Swapping side chains in a minibinder for a prolyl isomerase

The target is a peptidyl-prolyl cis-trans isomerase from Pseudomonadota.

Target sequence: MKIEKDRVVRFHYTVAEQGQEPIESSKDRDPLAILIGHGNIIPGLENAMMDKEAGATFEVDVKAADAYGERREGLTQRVPKKHFGTTKLTPGAQVVLQTNFGPRAVTVQKVGMSVVDVDLNHPMAGKDLHFSVEIVDVREASAEEIEHGHVHGDGGHQH

Starting minibinder: QEELEDALDAYFLLKRQGGKGKIFYKVYKAVKKLAKKFTKKELRKIVKESFFFDFYKQEAYDLLQ

Modelled complex:
């Protein structure tokens, strides 16, 4: 069965910044399940899946502008260390900062005695990404999945 | 809405790190609270148009329904 609109694809991925070691992989988890043709993954990755079948493997490169966006300058902030409680703080670590507008993922840049410099850019901002994909299986979507535009229930995906 | 998207990014960051503890549940509650400002149709659109990791979109749909 080939991948096309209104089919559900289950797949594994590994993502890395281009030329770098992997950032994240699904290999330790169940495959992701995505309804094709409904905008549930970036177009570049979806297009690369078209006409593939179970067992297919391929790679896709995605520019930062088409992923998490470009990095913005001047988004460094100093935050009192007490705001992180007992969270371990090391340069390069991704942690959650509580803000007046809700929680936000930030990157630790520098850890001082009583303050921490954090980068408020999304951790993936400015990164050109490389994906390695393995197609596990392909199935027809149910009428309900098509109507709602996404996979329902387990869909082959676990929490 | 940018606030909900930021909260979802924080939620999935913490979920990858184990998805437990006081901070994780605080972020989870923040996501649910922010989501109440929107209809289900609006939430589907927000998740679909989001720039967070595409592979979390299905989990986001499940979380926000």
């Amino acid at each position: 069965m080939k991948i096309e609109k209104d089919r559900v694809v289950r797949f594994h991925y590994t993502v890395a910044e281009q030329g770098q070691e992997p950032i994240e992989s699904s290999k330790d988890r169940d495959p992701l399940a995505i309804l094709i043709g409904h905008g549930n993954i970036i177009p570049g990755l979806e297009n690369a899946m078209m006409d593939k079948e179970a067992g297919a493997t391929f790679e896709v490169d995605v520019k930062a502008a088409d992923a998490y966006g470009e990095r913005r300058e001047g988004l460094t902030q100093r935050v009192p260390k007490k705001h992180f409680g007992t969270t371990k703080l090391t340069p390069g670590a991704q942690v959650v900062l509580q803000t007046n507008f809700g929680p936000r993922a930030v990157t630790v840049q520098k850890v001082g005695m009583s303050v921490v410099d954090v980068d408020l850019n999304h951790p993936m901002a400015g990164k050109d990404l490389h994906f390695s994909v393995e197609i596990v299986d392909v199935r027809e979507a149910s009428a309900e999945e098509i109507e709602h535009g996404h996979v329902h229930g387990d869909g082959g995906h676990q929490h | 809405q940018e606030e909900l998207e930021d909260a979802l990014d924080a939620y999935f960051l913490l979920k990858r790190q184990g998805g437990k503890g006081k901070i994780f549940y605080k972020v989870y509650k923040a996501v649910k609270k922010l989501a109440k400002k929107f209809t289900k149709k609006e939430l589907r659109k927000i998740v679909k148009e989001s720039f967070f990791f595409d592979f979390y979109k299905q989990e986001a749909y499940d979380l926000l329904q």

Every structure and outcome here is a prediction, with no binding measurement behind it.

1. Problem: The starting design is the first incumbent. What happens with L13T in its first helix and V27W in its second? Solution: The variant ranks far lower, and the model cannot place it reliably. In the incumbent, Leu13 lies against target Gln94, Val95 and Ala105, and binder Val27 meets target Pro103. Threonine may cover too little surface, or tryptophan may need too much room. Both swaps are dropped.

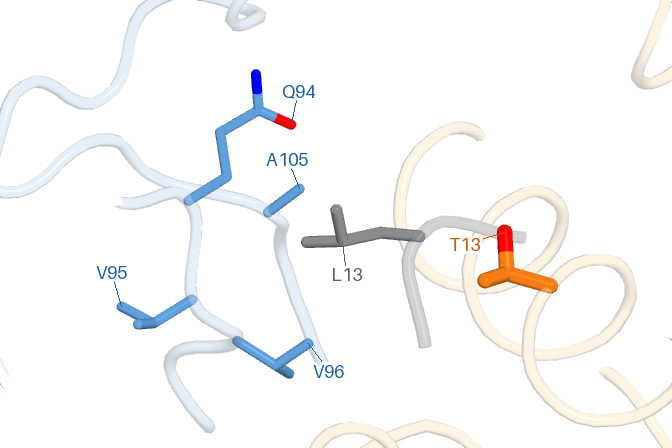
L13T, overlaid on the earlier pose near target Gln94, Val95, Val96 and Ala105, with the old side chain gray, the new one orange and target residues blue. Here and below, any dashes link polar atoms that lie close in one sampled model; some don't hold up in repeat predictions, and the text doesn't count them.

2. Problem: What does F51R do in the loop between the binder's third and fourth helices? Solution: The prediction is about level. Binder Phe51 only grazes target Ala67 and Tyr68, so there is probably little packing to lose. The arginine hydrogen-bonds to the backbone of target Ala65 without evident benefit, and the incumbent stays.

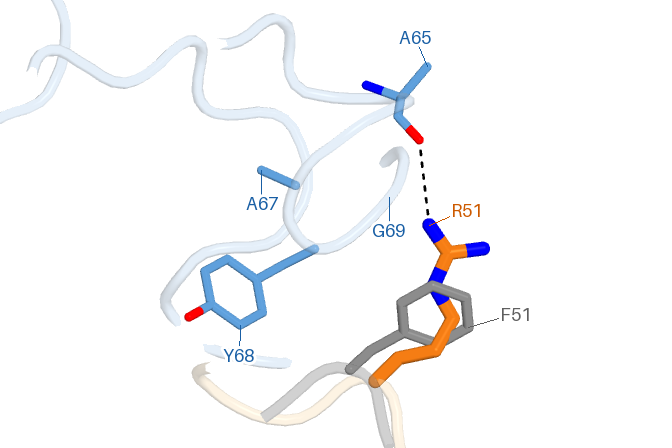
F51R beside target Ala65, Ala67, Tyr68 and Gly69.

3. Problem: D54E lengthens an acid in that loop, and E59D shortens one in the fourth helix. Does the ranking move? Solution: Hardly, and neither swap is kept. Like the aspartate, binder Glu54 rests on target Ile41 and Ile42 and hydrogen-bonds to the latter's backbone. It adds a bond to the backbone of target Ile41, but binder Phe55 loses target Phe11, so gains and losses may cancel. Neither acid at position 59 makes a lasting contact.

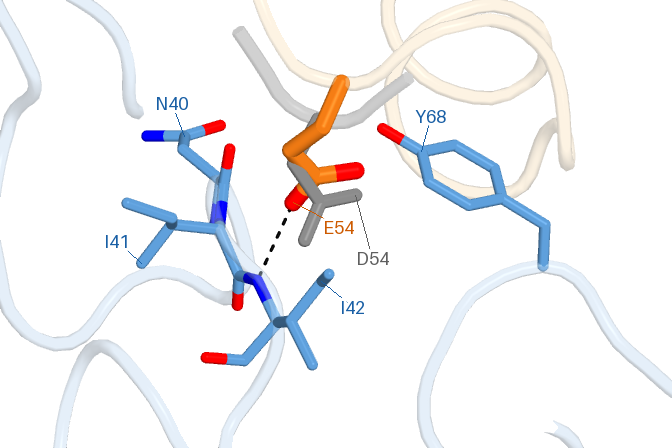
D54E with target Asn40, Ile41, Ile42 and Tyr68.

4. Problem: How does the binder fare with D6N in the first helix and Y56F in the loop? Solution: It ranks higher and becomes the incumbent. Binder Tyr56 hydrogen-bonds to target Glu24, whereas Phe56, in a shifted pose, settles among target Phe11, Tyr13, Leu32, Ile34, Ile41 and Leu45. Shedding the hydroxyl plausibly suits this largely nonpolar pocket. Binder Asn6 also leans on target Arg104, which the aspartate only brushes, so neither swap can take sole credit.

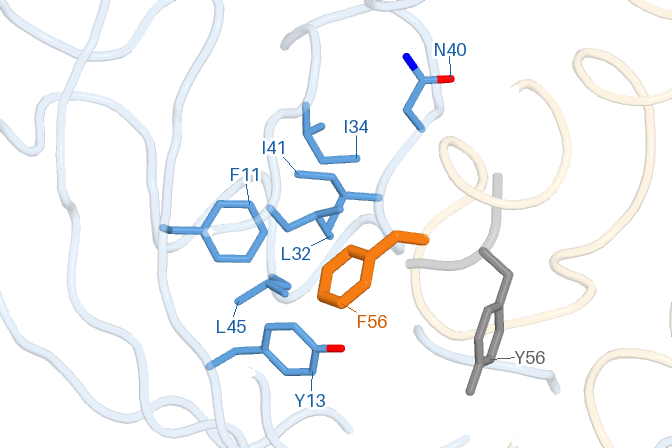
Y56F among target Phe11, Tyr13, Leu32, Ile34, Ile41 and Leu45.

5. Problem: What follows from A7Y in the first helix with Y61K in the fourth? Solution: By the model, this variant is far less likely to bind, and it is set aside. No dependable pose emerges. In the incumbent, Ala7 sits against target Pro103, where tyrosine might be crowded, and binder Tyr61 meets target His150, where lysine would offer no ring. Either change could be responsible.

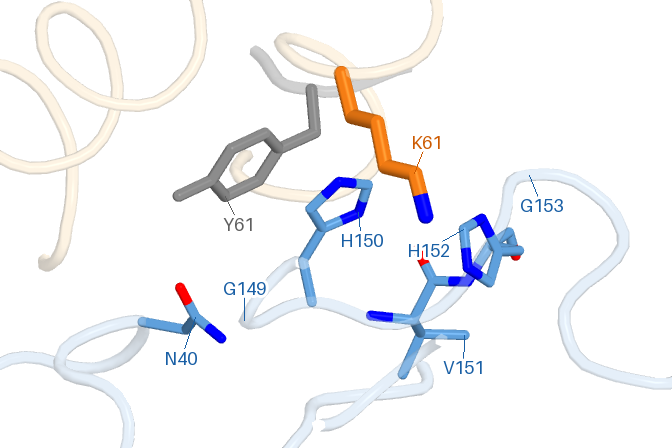
Y61K, overlaid on the earlier pose, near target Asn40, His150 and Val151.

6. Problem: K26E and V27I are neighbors in the second helix. Where does this pair land? Solution: It comes out behind in the prediction and is discarded. Binder Lys26 lies along target Gln98, while the shorter, oppositely charged glutamate finds no stable partner. Binder Ile27 still meets target Pro103, but binder Ala30 no longer does, and binder Phe52 loses target Ile41 and Tyr68. Thinner packing may explain the decline.

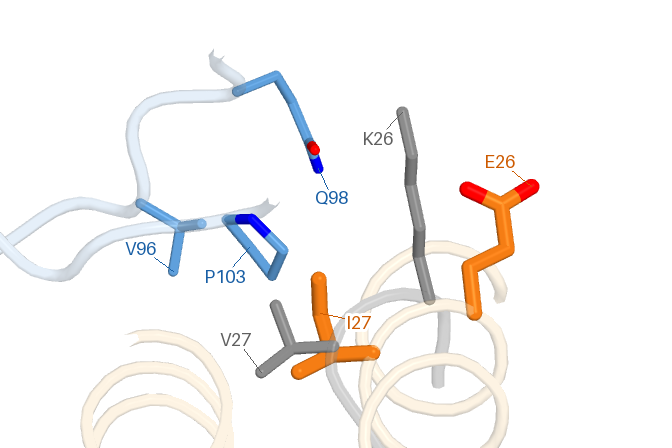
V27I and K26E with target Val96, Gln98 and Pro103.

7. Problem: Suppose K45E in the third helix accompanies F51R in the loop. What then? Solution: The variant ranks higher, and both swaps carry forward. Position 45 has no persistent contact before or after. Binder Arg51 just reaches target His122, where the incumbent's phenylalanine has no regular partner, and binder Leu13 gains target Pro123. These small changes do not really explain the result. F51R alone was neutral, but in a different background, so the credit remains unassigned.

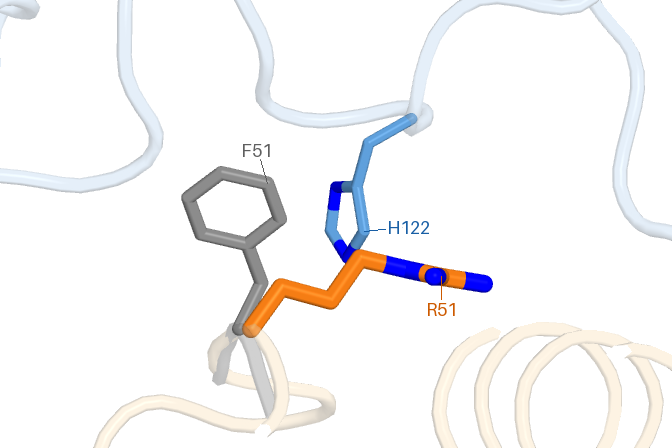
F51R and target His122.

8. Problem: What is the effect of R44K in the third helix plus F53M in the loop? Solution: The pair ranks lower, so the incumbent stands. Binder Arg44 rests against target His148, whereas lysine merely skims target His150, suggesting that charge alone may not preserve the contact. Binder position 53 is marginal to the interface with either residue. Elsewhere, binder Leu13 loses target Pro123, and binder Phe52 loses target Asn40 and Ile41, so the cost may be spread out.

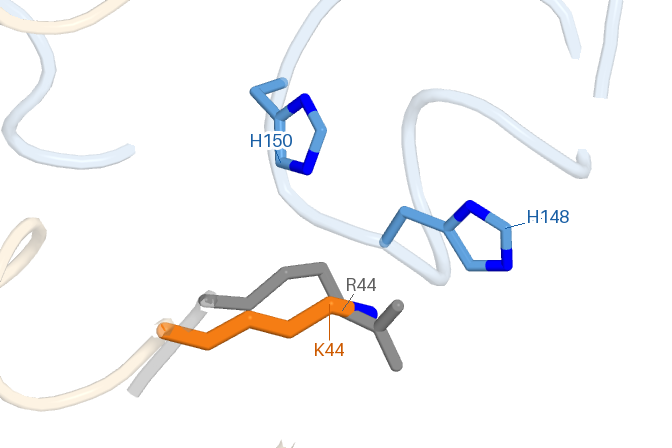
R44K near target His148 and His150.

9. Problem: F56I trades a ring in the loop for a branched side chain. How does it compare? Solution: It comes out ahead in the prediction and is the new incumbent. Binder Ile56 keeps only target Leu32 and Ile34 from the phenylalanine's broad set of partners. Its neighbor Phe55, however, exchanges target Val15 and Ile23 for Phe11 and Tyr13, and forms a backbone-to-backbone hydrogen bond with target Ile42. The smaller residue seems to leave the pocket to the adjacent ring, so a position can give up contacts while the design gains.

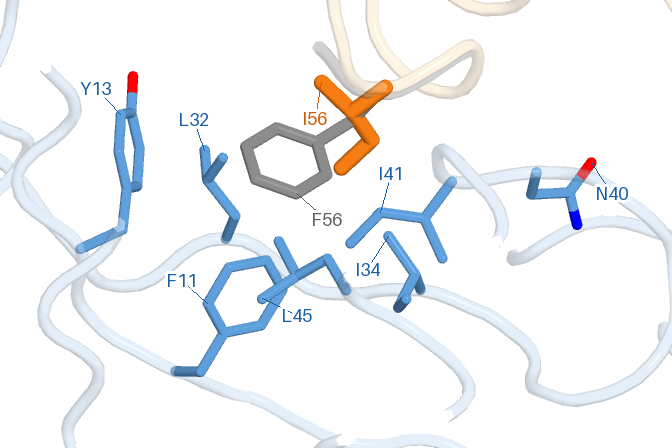
F56I among target Phe11, Tyr13, Leu32, Ile34, Ile41 and Leu45.

10. Problem: What comes of L13Y in the first helix and Y61Q in the fourth? Solution: The variant ranks much lower and is not kept. Binder Tyr13 hydrogen-bonds to target Gln94 but lacks leucine's contacts with target Val95 and Ala105, while binder Gln17 loses its own bond to that glutamine's backbone. Binder Gln61 gives up the tyrosine's hydrogen bond to target Asn40 and its contact with target His150. The new polar bonds apparently cannot repay these losses.

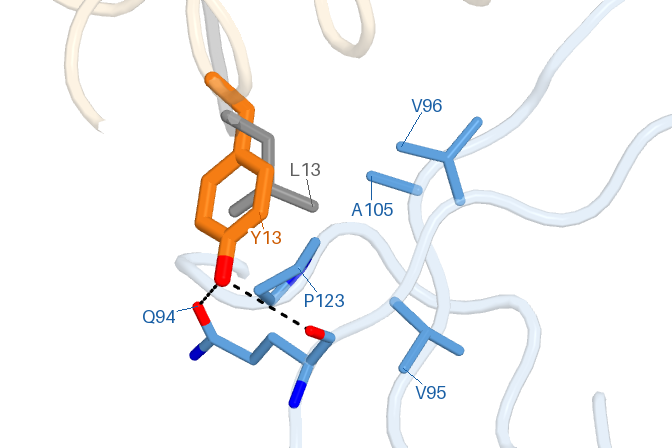
L13Y beside target Gln94, Val95, Val96, Ala105 and Pro123.

11. Problem: Q65L makes the binder's C-terminal residue nonpolar. What does the model make of it? Solution: It finds the variant less likely to bind, and glutamine stays. Binder Gln65 has no settled contact, and leucine only brushes target His150, to which binder Arg44 gains a hydrogen bond. The contacts do not account for the drop.

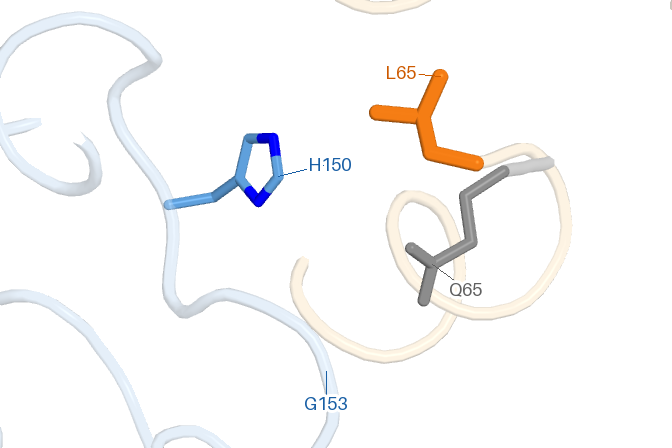
Q65L with target His150 and Gly153.

12. Problem: How do A7I in the first helix and F55P in the loop play out? Solution: They fall far behind in the prediction and are rejected. Binder Ile7 retains alanine's contact with target Pro103. Binder Phe55 nestles among target Phe11, Tyr13, Ile41, Ile42, Leu45 and Phe131, with backbone hydrogen bonds to target Ile42 and Tyr68, but proline meets only target Leu32 as the pose shifts. Lacking both an aromatic ring and a backbone NH, proline is the likelier cause, though A7I may contribute.

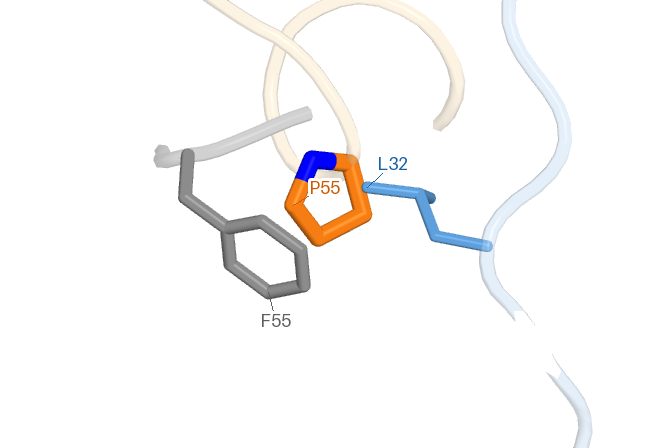
F55P near target Leu32, with the old binder overlaid on the new pose.

13. Problem: What if F55K in the loop is paired with Y61L in the fourth helix? Solution: This variant ranks far lower, and the incumbent remains. The binder shifts, its Lys55 missing the pocket and scarcely reaching target Arg29. Binder Leu61 holds neither target Asn40 nor His150, and binder Phe52 comes away from target Asn40, Ile41 and Ile42. Both swaps remove an engaged ring, so their costs cannot be separated here.

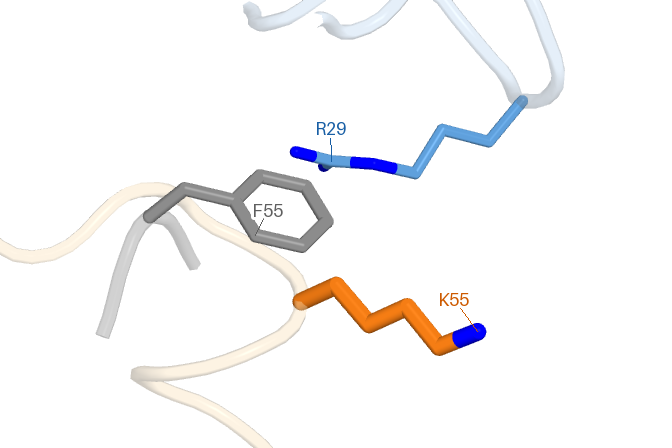
F55K near target Arg29, with the old binder superimposed on the new pose.

14. Problem: F52D puts an acid in place of a loop phenylalanine. What is the verdict? Solution: Binding becomes much less likely, by the model, and the swap is dropped. Binder Phe52 spreads over target Gly39, Asn40, Ile41, Ile42 and Tyr68, while aspartate only grazes target His122. Binder Ile56 also loses target Leu32 and Ile34. A small charged group probably cannot cover this surface or help seat the rest of the loop.

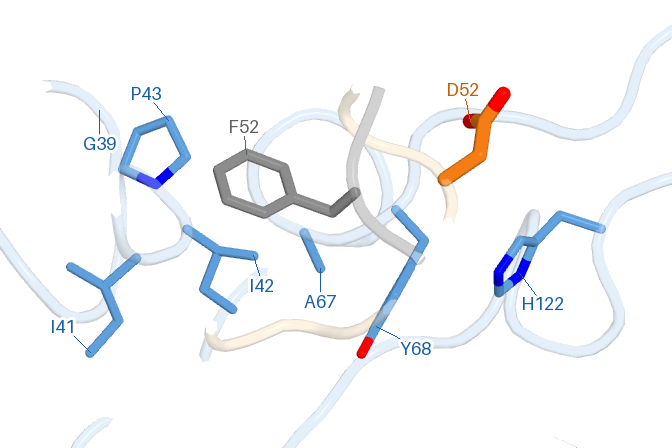
F52D with target Gly39, Ile41, Ile42, Tyr68 and His122.

15. Problem: Arginine has a flat, charged tip. How does F55R do in the loop? Solution: It ranks far lower, so phenylalanine stays. In a changed pose, binder Arg55 forgoes the pocket and lies against target Arg29, bringing positive charges together. Binder Phe52 again loses target Asn40, Ile41 and Ile42. Repulsion may add to the cost of removing the ring from the pocket.

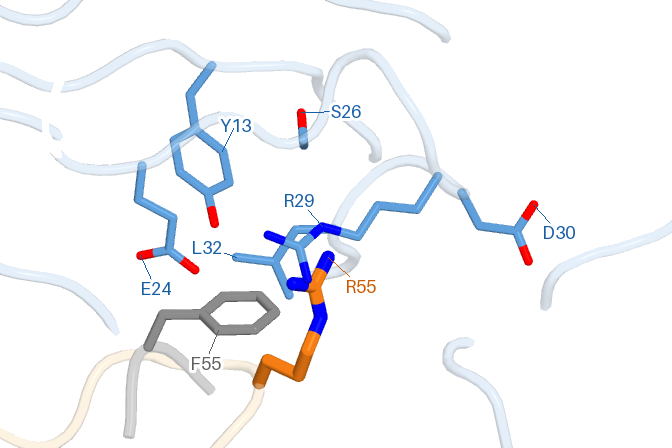
F55R near target Tyr13, Glu24, Arg29 and Leu32, with the old binder overlaid on the new pose.

16. Problem: Where do A10V in the first helix and K57Y in the fourth leave the design? Solution: It ends up far behind in the prediction, with no trustworthy placement, and neither swap survives. The incumbent's Ala10 fits against target Val96, Pro103 and Arg104, perhaps too snugly to allow valine. Its Lys57 lies against target Asn40, their backbones hydrogen-bonded, an arrangement that a bulky ring might disturb.

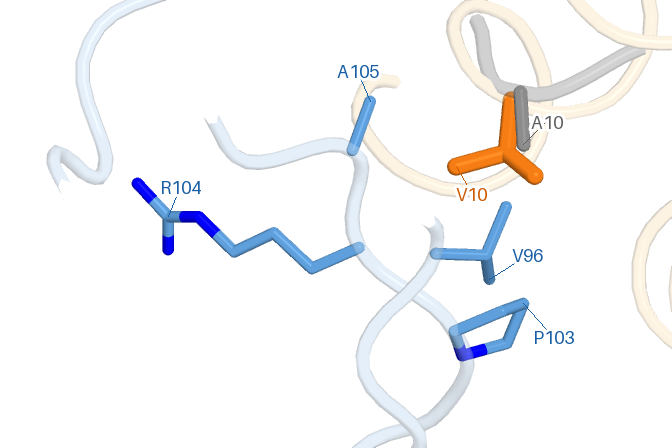
A10V beside target Val96, Pro103, Arg104 and Ala105.

17. Problem: F55I changes the shape of this loop residue while keeping it nonpolar. How does it rank? Solution: Far lower, leaving the incumbent in place. The pose moves, and binder Ile55 touches target Tyr13 and Leu32 without the phenylalanine's other pocket contacts or backbone hydrogen bonds. Binder Phe52 slips off target Asn40, Ile41 and Ile42. Hydrophobicity alone appears insufficient, so the ring's size and flatness probably matter.

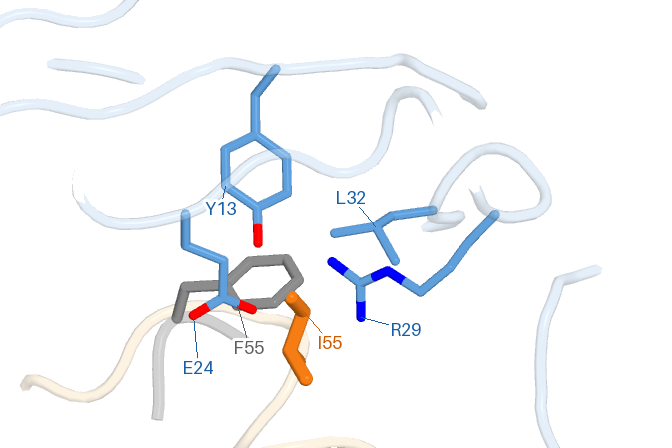
F55I near target Tyr13, Glu24, Arg29 and Leu32, with the old binder superimposed on the new pose.

18. Problem: What does the loop swap F55K do on its own? Solution: The model rates it far less likely to bind, and it is not adopted. Binder Lys55 trades the pocket for target Leu32, plausibly because burying a charge is costly. Binder Phe53 picks up target Tyr68 and Phe131, but binder Phe52 again loses target Asn40, Ile41 and Ile42. This swap is thus enough for a large drop without Y61L.

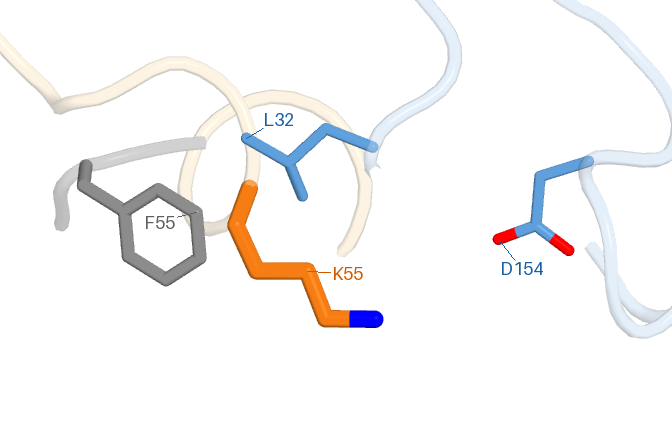
F55K near target Leu32 and Asp154, with the old binder overlaid on the new pose.

The best design overall is variant 9, which ranks far higher than the start and has a confidently predicted interface. It carries D6N, K45E, F51R and Y56I, the last reached by way of phenylalanine.

Final sequence: QEELENALDAYFLLKRQGGKGKIFYKVYKAVKKLAKKFTKKELREIVKESRFFDFIKQEAYDLLQ

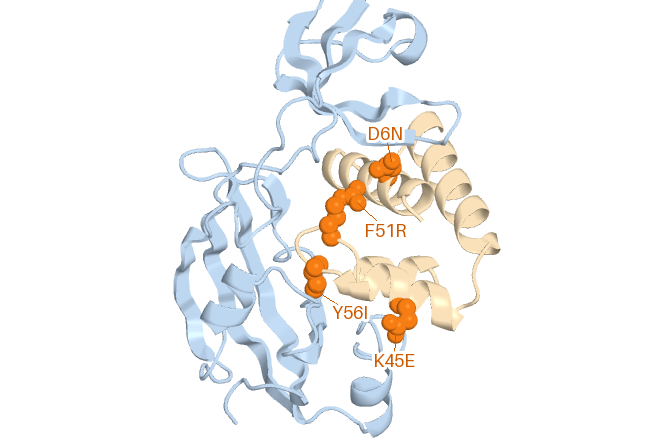
The final complex, with the target pale blue, the binder pale orange and side chains that differ from the start as orange spheres.

What, then, does this target want? The predictions favor, above all, phenylalanine at binder position 55, seated in the pocket lined by target Phe11, Tyr13, Ile41, Ile42, Leu45 and Phe131, with its backbone bonded to target Ile42 and Tyr68. They also favor phenylalanine at position 52, covering target Gly39 through Ile42, and isoleucine over a ring at 56, against target Leu32 and Ile34.

Beyond the loop, the evidence comes mostly from paired swaps and is less certain. The model prefers designs that keep binder Ala7, Ala10 and Val27 compact against target Pro103, and binder Leu13 nonpolar beside target Val95 and Ala105. The preferred designs also keep binder Arg44 by target His148 and His150, and binder Tyr61 offering a hydrogen bond to target Asn40 and a ring to target His150.

The predictions argue against a charge or a non-aromatic residue at binder position 55, an acid at 52 and, more tentatively, extra bulk facing target Pro103. They give little reason to trade well-fitted nonpolar packing for a new hydrogen bond.